# Side-chain choices for a minibinder against a hemimethylated DNA-binding domain-containing protein

How should a small helical binder cover exposed nonpolar side chains when charged groups lie right beside them? That was the problem posed by this site on a hemimethylated DNA-binding domain-containing protein from Cyclophyllidea.

Target sequence, possibly one domain of the protein: MSAALSMRSKPKPASIPQPPKIIELHERKHVFLGASQKVREKRPYNLKFSIGQVVRHRHGFKAVVIGWDEFAAAPPSWMVLHYPRFEREMEVRQQPNYRLLADFKDTLYQIGPIYAPEDELTSLTPDELKSAGSKLYPHEPIIHHSTISEYFDYFDGTKFSPRPWLRRIYPQG

Starting minibinder, 78 residues: LFDLAEEVVALILRVGREEGSEEIALIGADKLGDFIKNSDKSEEEKEKFKKKIKKAFKKAREEGEPDEFIDALEAKID

Co-folded model of the target and the binder:
């Protein structure tokens, strides 16, 4: 009996987690800024931040983590152009890098994801999270971005809960 | 960085292999040249690093990279 008979099945149900179509359209210019096809089955121990975590960039804006790479995954040419100093380019390449949705209240016109190295980011303290939140609506998201609901189901007061398609890519956070 | 000559050359060559990116590889080489020139290292250390870089480019020629392209990259380092 061939393996083909045992593998024959109907098309999988629509419940298989797939990225929203809008996320795929956001990849148009730079694929590495969008949803990755590669499942991150293991989480490296050296990563500081997790999917759904709220961070602050050294330029002052708050953001939520929507993806990470243990080492920069941007094309080498993007790195050459984006980091004018050679020394900085090399520092960025050798550390974790994160895809971020920045709070538009802090950045005003950021539409797409930001790709930033770990050394430009810090965690928010519990007091900072509380200060940024609504006292009347404590689970209201503290990051305001037009695509936030495409990545996350809800904000629990400290972190965002990823939608199933995002959890499939980052099963350990 | 001065002990990573092979890695740095490999990255520049990877840029050059991206479609339409030879000019960007030259920008990368130019940035490396500027870094060496402006470094606080001694002239002895700078020359040693340049030698390692040129050795890595020589290896790239032997492995099939076009001489015209490697010549242009090396000119940025000198």
């Amino acid at each position: 009996m061939s393996a083909a008979l045992s593998m024959r099945s109907k098309p999988k149900p629509a419940s298989i987690p797939q990225p929203p179509k809008i996320i795929e359209l956001h990849e148009r210019k730079h694929v590495f800024l969008g949803a990755s096809q590669k499942v991150r089955e293991k989480r490296p121990y050296n990563l500081k931040f997790s999917i759904g975590q709220v961070v602050r960039h050294r330029h002052g804006f708050k953001a939520v983590v929507i993806g990470w790479d243990e080492f920069a995954a941007a094309p080498p040419s993007w790195m050459v152009l984006h980091y004018p100093r050679f020394e900085r380019e090399m520092e960025v390449r050798q550390q974790p890098n994160y895809r971020l949705l920045a709070d538009f209240k802090d950045t005003l016109y950021q539409i797409g994801p930001i790709y930033a190295p770990e050394d430009e980011l810090t965690s928010l303290t519990p007091d900072e999270l509380k200060s940024a939140g609504s006292k009347l609506y404590p689970h209201e998201p503290i990051i305001h971005h037009s695509t936030i609901s495409e990545y996350f189901d809800y904000f629990d007061g400290t972190k965002f809960s990823p939608r199933p398609w995002l959890r499939r890519i980052y099963p350990q956070g | 960085l001065f002990d990573l000559a092979e890695e740095v050359v490999a990255l520049i060559l990877r840029v050059g292999r991206e479609e339409g990116s030879e000019e960007i590889a030259l920008i990368g080489a130019d940035k490396l040249g500027d870094f060496i020139k402006n470094s606080d290292k001694s002239e002895e250390e700078k020359e040693k690093f340049k030698k390692k870089i040129k050795k890595a480019f020589k290896k790239a020629r032997e492995e099939g990279e076009p001489d015209e392209f490697i010549d242009a990259l090396e000119a940025k380092i000198d």

All structures and outcomes here were computed, and none was measured in an experiment.

At one end of the site, the binder's Arg14, Val15 and Glu18 (helix 1) and Ile24 and Ile27 (helix 2) covered a patch formed by target Pro76, Ser77, Val80 and Leu81. At the other, binder Leu1, Val8, Lys31, Leu32 and Phe35 gathered around target Phe86. Each step introduced two mutations into the parent sequence, meaning the best binder so far.

## Step 1: L11F and F35V

Predicted binding was greatly reduced. Binder Leu11 had rested against target Met90 and Arg93, and binder Phe35 against target Phe86 and Glu87. The variant could not be placed reliably. Valine may have been too short to replace the ring, but the bulkier residue at 11 could also have contributed.

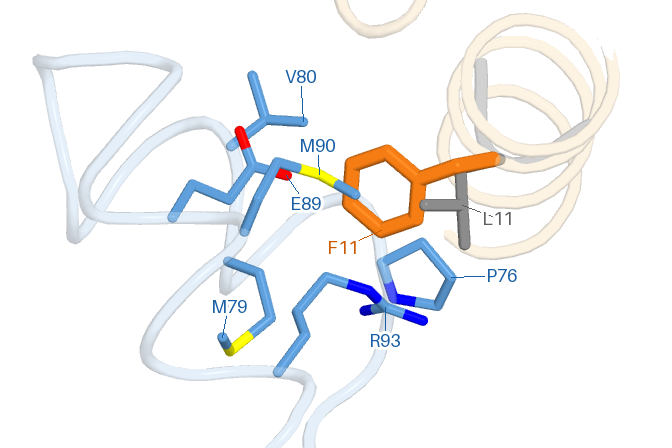
L11F overlaid on the parent pose, with the old side chain gray, the new one orange and target residues, including Met90 and Arg93, blue. These views use one predicted model apiece and draw its polar contacts as dashes; a bond that most other predictions lack is treated as absent in the text.

## Step 2: V8L and F35R

This pair was computed to be highly unfavorable. Both original residues had touched target Phe86, and no dependable complex emerged without them. Leucine could have crowded that ring, while arginine would have brought charge into its largely nonpolar surroundings.

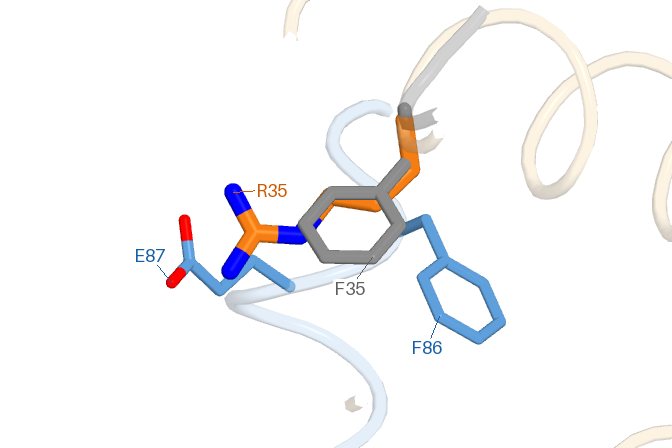
F35R overlaid on the parent pose beside target Phe86 and Glu87.

## Step 3: I27K and F35K

The variant was predicted to bind far worse. Binder Ile27 had covered target Val80, so lysines now replaced hydrophobic contacts at both ends of the site. The binding geometry became uncertain, plausibly because stripping water from charged groups is costly.

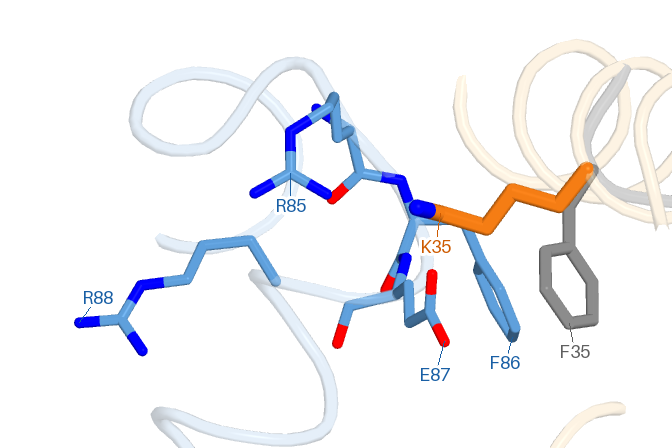
F35K on the parent pose, near target Arg85, Phe86 and Glu87.

## Step 4: I24L and K31I

A large predicted loss followed, with no reliable pose. Binder Ile24 had contacted target Ser77, Val80 and Leu81. Binder Lys31 had lain along target Pro84 and Phe86, hydrogen-bonded to the backbone of Val80 and Tyr83, and formed a salt bridge with Glu89. Isoleucine cannot make those polar interactions, although I24L may have shared the blame.

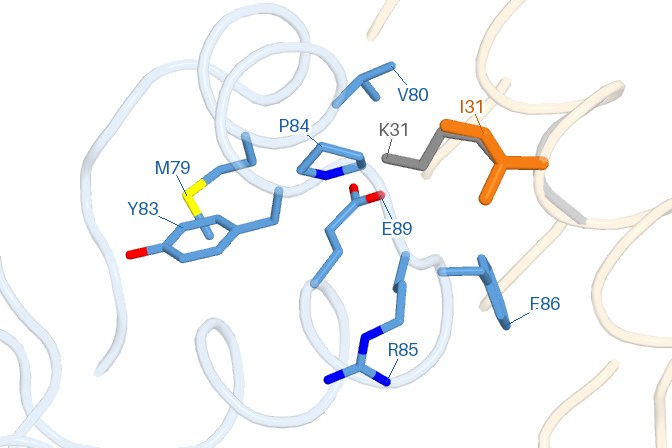
K31I on the parent pose, with target Val80, Tyr83 and Glu89.

## Step 5: E7D and R14Y

Predicted binding was improved, and both mutations entered the parent sequence. Binder position 7 had no persistent target contact before or after. Binder Arg14 had touched target Pro76 while lying near the positive Arg93. Tyrosine kept the proline contact without the charge, which probably relieved repulsion, though its effect was not isolated.

The binder also shifted. Its Glu19 reached target Pro76 and hydrogen-bonded to the backbone and side chain of Ser77, while its Leu11 left target Met90.

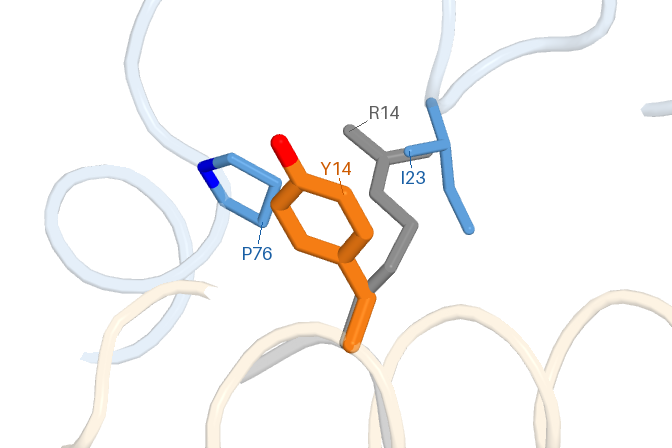
R14Y near target Ile23 and Pro76, with the old binder overlaid on the new pose.

## Step 6: L4W and F35R

These mutations sharply reduced predicted binding. Leu4, in the binder's opening loop, had made no lasting target contact, and the variant's placement was too uncertain to assign any to tryptophan. Removing the binder's ring from target Phe86 offered a likely explanation, as in step 2.

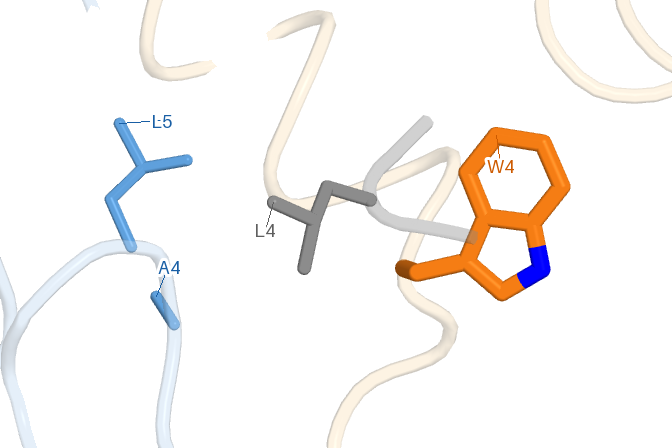
L4W on the parent pose, near target Ala4 and Leu5.

## Step 7: L1H and A10V

Predicted binding was essentially unchanged, so the parent sequence was kept. Binder Leu1 had touched target Phe86, Glu87 and Met90, whereas histidine retained only Glu87. Neither residue at binder position 10 engaged the target steadily. The pose moved and binder Glu19 left target Pro76, so several contacts appeared dispensable in this combination.

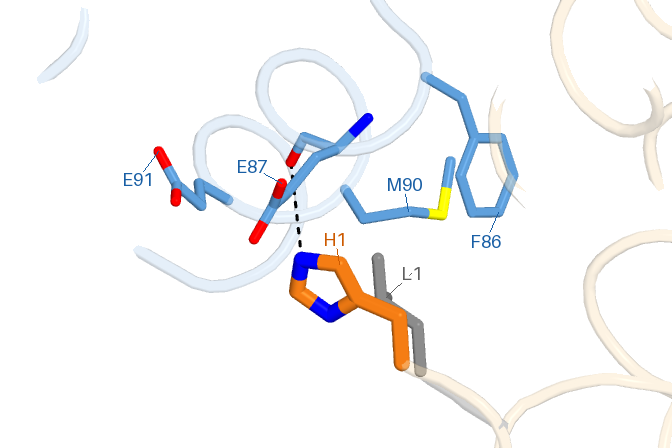
L1H with target Phe86, Glu87 and Met90, the old binder overlaid on the new pose.

## Step 8: E19Q and K31E

The result was a large predicted loss, without a trustworthy complex. Glutamine could in principle have preserved binder Glu19's hydrogen bonds to target Ser77. K31E seemed more disruptive: glutamate cannot donate hydrogen bonds to backbone carbonyls, and it would repel target Glu89.

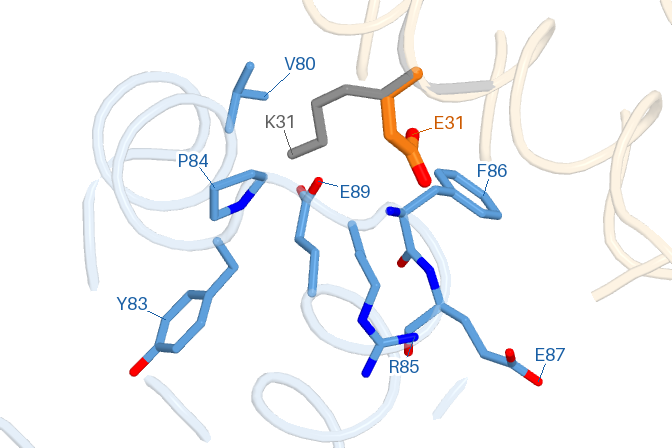
K31E on the parent pose, among target Val80, Tyr83 and Glu89.

## Step 9: L32M and F35M

This variant was predicted to bind worse, though less severely than others altered at position 35. Both helix 2 methionines still touched target Phe86, and binder Met35 also kept target Glu87. The contacts alone did not explain the loss, but flexible methionines may have fitted the ring less snugly.

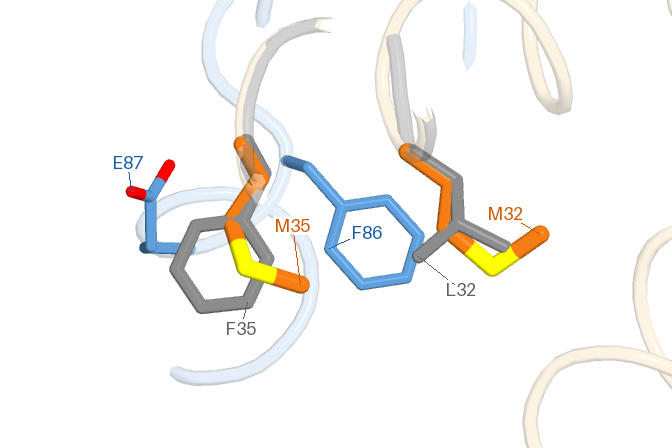
L32M and F35M beside target Phe86 and Glu87, the old binder overlaid on the new pose.

## Step 10: D7N and L11F

The combination was computed to be strongly unfavorable. Binder position 7 still lacked a steady partner. Binder Leu11 had contacted target Ile23 and Arg93 in this parent, while phenylalanine reached Leu25, Pro76, Met79 and Arg93. Those wider contacts gave no obvious reason for the loss, though the ring may have been an awkward fit.

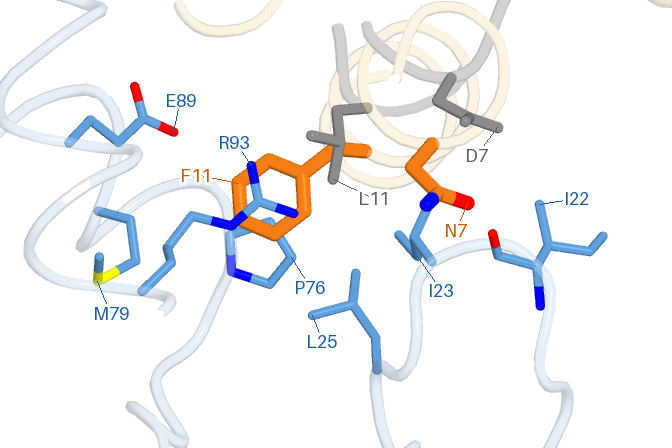
D7N and L11F with target Ile23, Leu25, Pro76, Met79 and Arg93.

## Step 11: L4I and K31E

Predicted binding fell steeply, and no pose could be trusted. Binder Leu4 had held no steady contact to lose. A second large loss with K31E, now with a different companion, strengthened the inference that target Glu89 and the nearby backbone favored a positive hydrogen-bond donor.

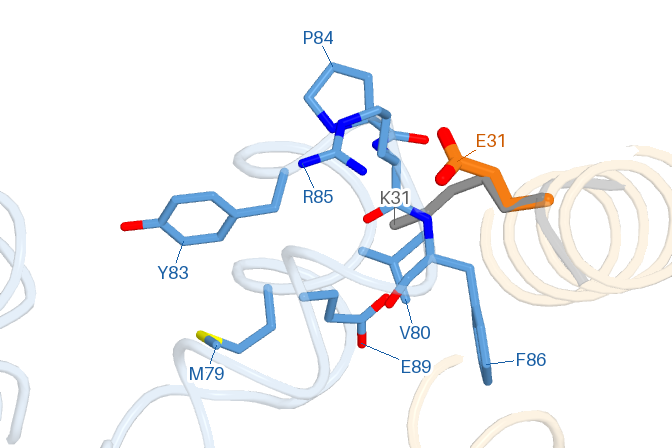
K31E overlaid on the parent pose near target Tyr83, Phe86 and Glu89.

## Step 12: L4Y and I24L

The pair produced a large predicted loss and left the binding mode unresolved. Leucine branches farther from the backbone than isoleucine, which may have spoiled the fit against target Ser77, Val80 and Leu81. That agreed with step 4, but the new tyrosine in the binder's loop remained another possible cause.

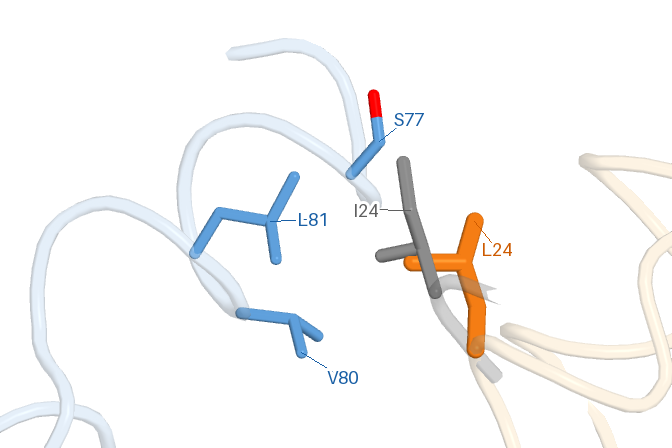
I24L beside target Ser77, Val80 and Leu81.

## Step 13: L4Q and L11Q

With two glutamines, the binder was predicted to bind much worse. Its Gln4 grazed target Gln94, and its Gln11 hydrogen-bonded to target Arg93 in place of leucine's packing against Ile23 and Arg93. Binder Glu19 also lost touch with target Pro76. The new hydrogen bond, which had to compete with water, may not have repaid the lost nonpolar contact.

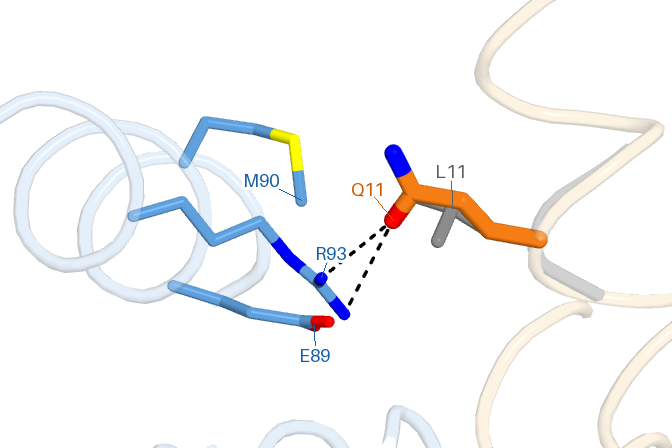
L11Q near target Glu89, Met90 and Arg93, the old binder overlaid on the new pose.

## Step 14: V8K and Y14F

Predicted binding was heavily reduced. Despite a shifted pose, binder Lys8 still met target Phe86 and binder Phe14 still met target Pro76, leaving the loss unexplained by these contacts. Charge beside Phe86 was a plausible cause, but loss of the tyrosine hydroxyl could not be excluded.

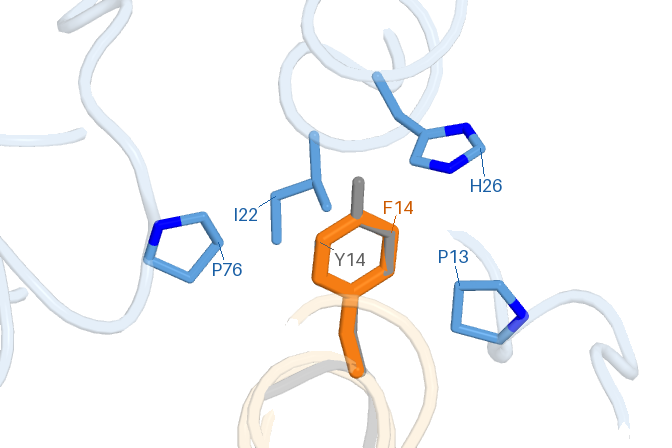
Y14F with target Ile22, His26 and Pro76, the old binder overlaid on the new pose.

## Step 15: L1N and L32W

These changes were computed to be very unfavorable. Asparagine gave up binder Leu1's contacts with target Phe86, Glu87 and Met90, while tryptophan stayed against Phe86. Since position 1 had tolerated histidine in step 7, excess bulk at 32 was a reasonable suspect, although asparagine shed more of the contacts than histidine had.

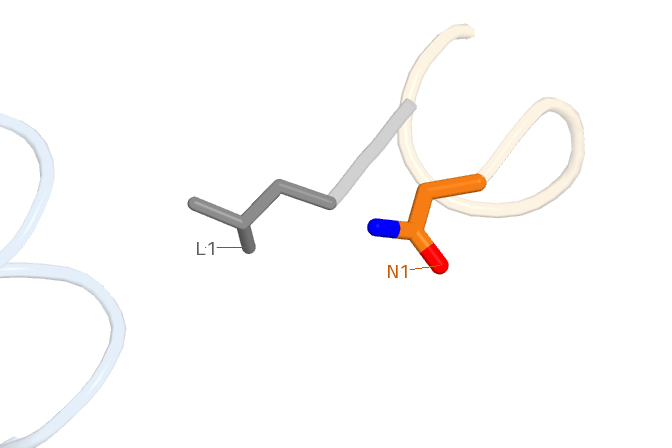
L1N with the old binder overlaid on the new pose and no target residue near enough to draw.

## Step 16: D7Y and F35L

The variant was predicted to bind far worse and had no well-defined placement. Binder Asp7 had lacked a regular partner, whereas binder Phe35 had lain against target Phe86 and Glu87. Hydrophobicity alone may therefore have been insufficient at 35, unless the added tyrosine was responsible.

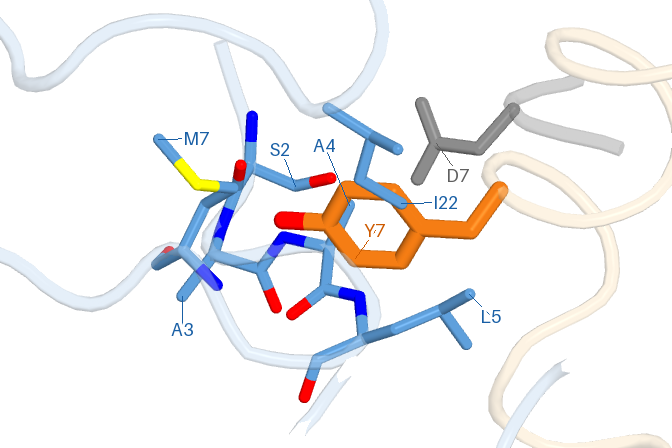
D7Y on the parent pose, near target Ala4, Leu5, Met7 and Ile22.

## Step 17: V15I and G28A

This pair gave a predicted gain and was carried into the parent sequence. On binder helix 1, Ile15 kept valine's contacts with target Pro76 and Ser77. On helix 2, Ala28 settled against target Val80, which glycine had only brushed. Binder Glu19 lost its contact with target Pro76.

Each mutation added just one carbon, perhaps filling small gaps, and alanine also favors a helix more than glycine does. Their separate contributions remained unknown.

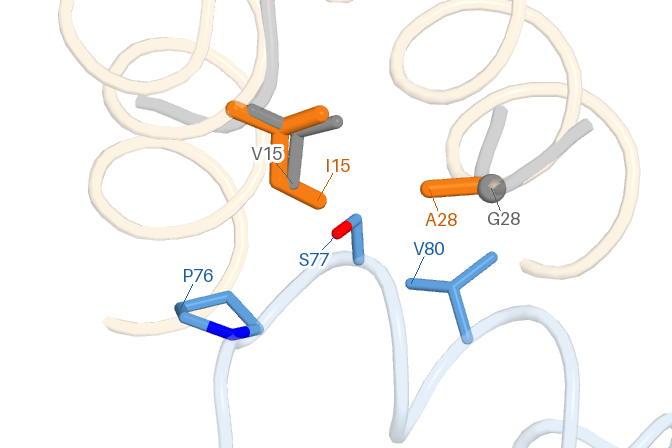
V15I and G28A with target Pro76, Ser77 and Val80.

## Step 18: L4N and L11F

Predicted binding was greatly reduced. Asparagine lost binder Leu4's faint contact with target Gln94. Phenylalanine kept binder Leu11's current partners, target Pro76 and Arg93, and added Pro19 and Val80. As the pose shifted, binder Tyr14 gained target Ile22 and binder Leu1 lost target Glu87. Every variant containing L11F had fared badly, suggesting that the ring suited this position poorly despite its reach.

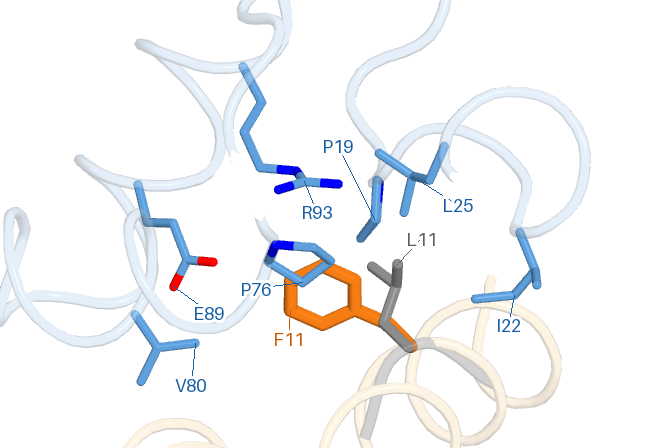
L11F among target Pro19, Pro76, Val80 and Arg93, the old binder overlaid on the new pose.

## The resulting design

The best design came from step 17. It carried E7D, R14Y, V15I and G28A, had a confidently modelled interface, and was predicted to bind better than the start.

Final sequence: LFDLAEDVVALILYIGREEGSEEIALIAADKLGDFIKNSDKSEEEKEKFKKKIKKAFKKAREEGEPDEFIDALEAKID

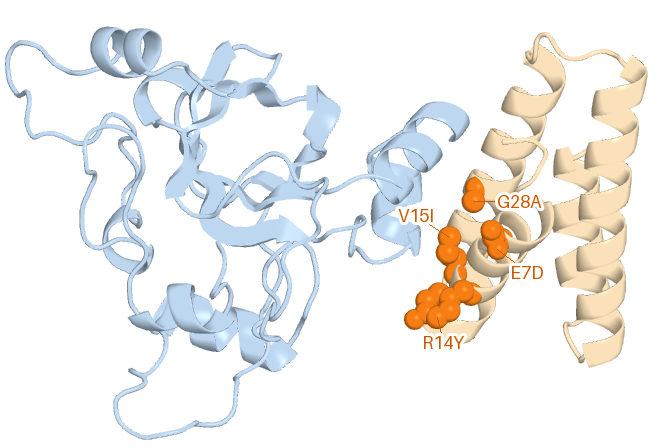
The final complex, with the target pale blue, the binder pale orange and side chains that differ from the start as orange spheres.

## What this target wanted from a binder

Because mutations came in pairs, preferences at single positions remained inferences. Around target Phe86, the predictions favored a nonpolar cluster of binder Val8, Leu32 and aromatic Phe35, with some latitude at Leu1. Beside it, they favored binder Lys31, whose positive tip served both the target backbone and Glu89.

Around target Pro76, Ser77 and Val80, they favored an uncharged tyrosine at binder position 14, isoleucines at 15, 24 and 27, and alanine at 28, with binder Glu19 hydrogen-bonding to Ser77. Leucine suited binder position 11, against target Arg93.

The predictions argued against new charges at nonpolar contacts, removing or reversing the charge at 31, replacing Phe35, and large rings at 11 or 32. Even exchanging isoleucine for leucine at 24 looked risky, and touching more of the target did not by itself improve predicted binding.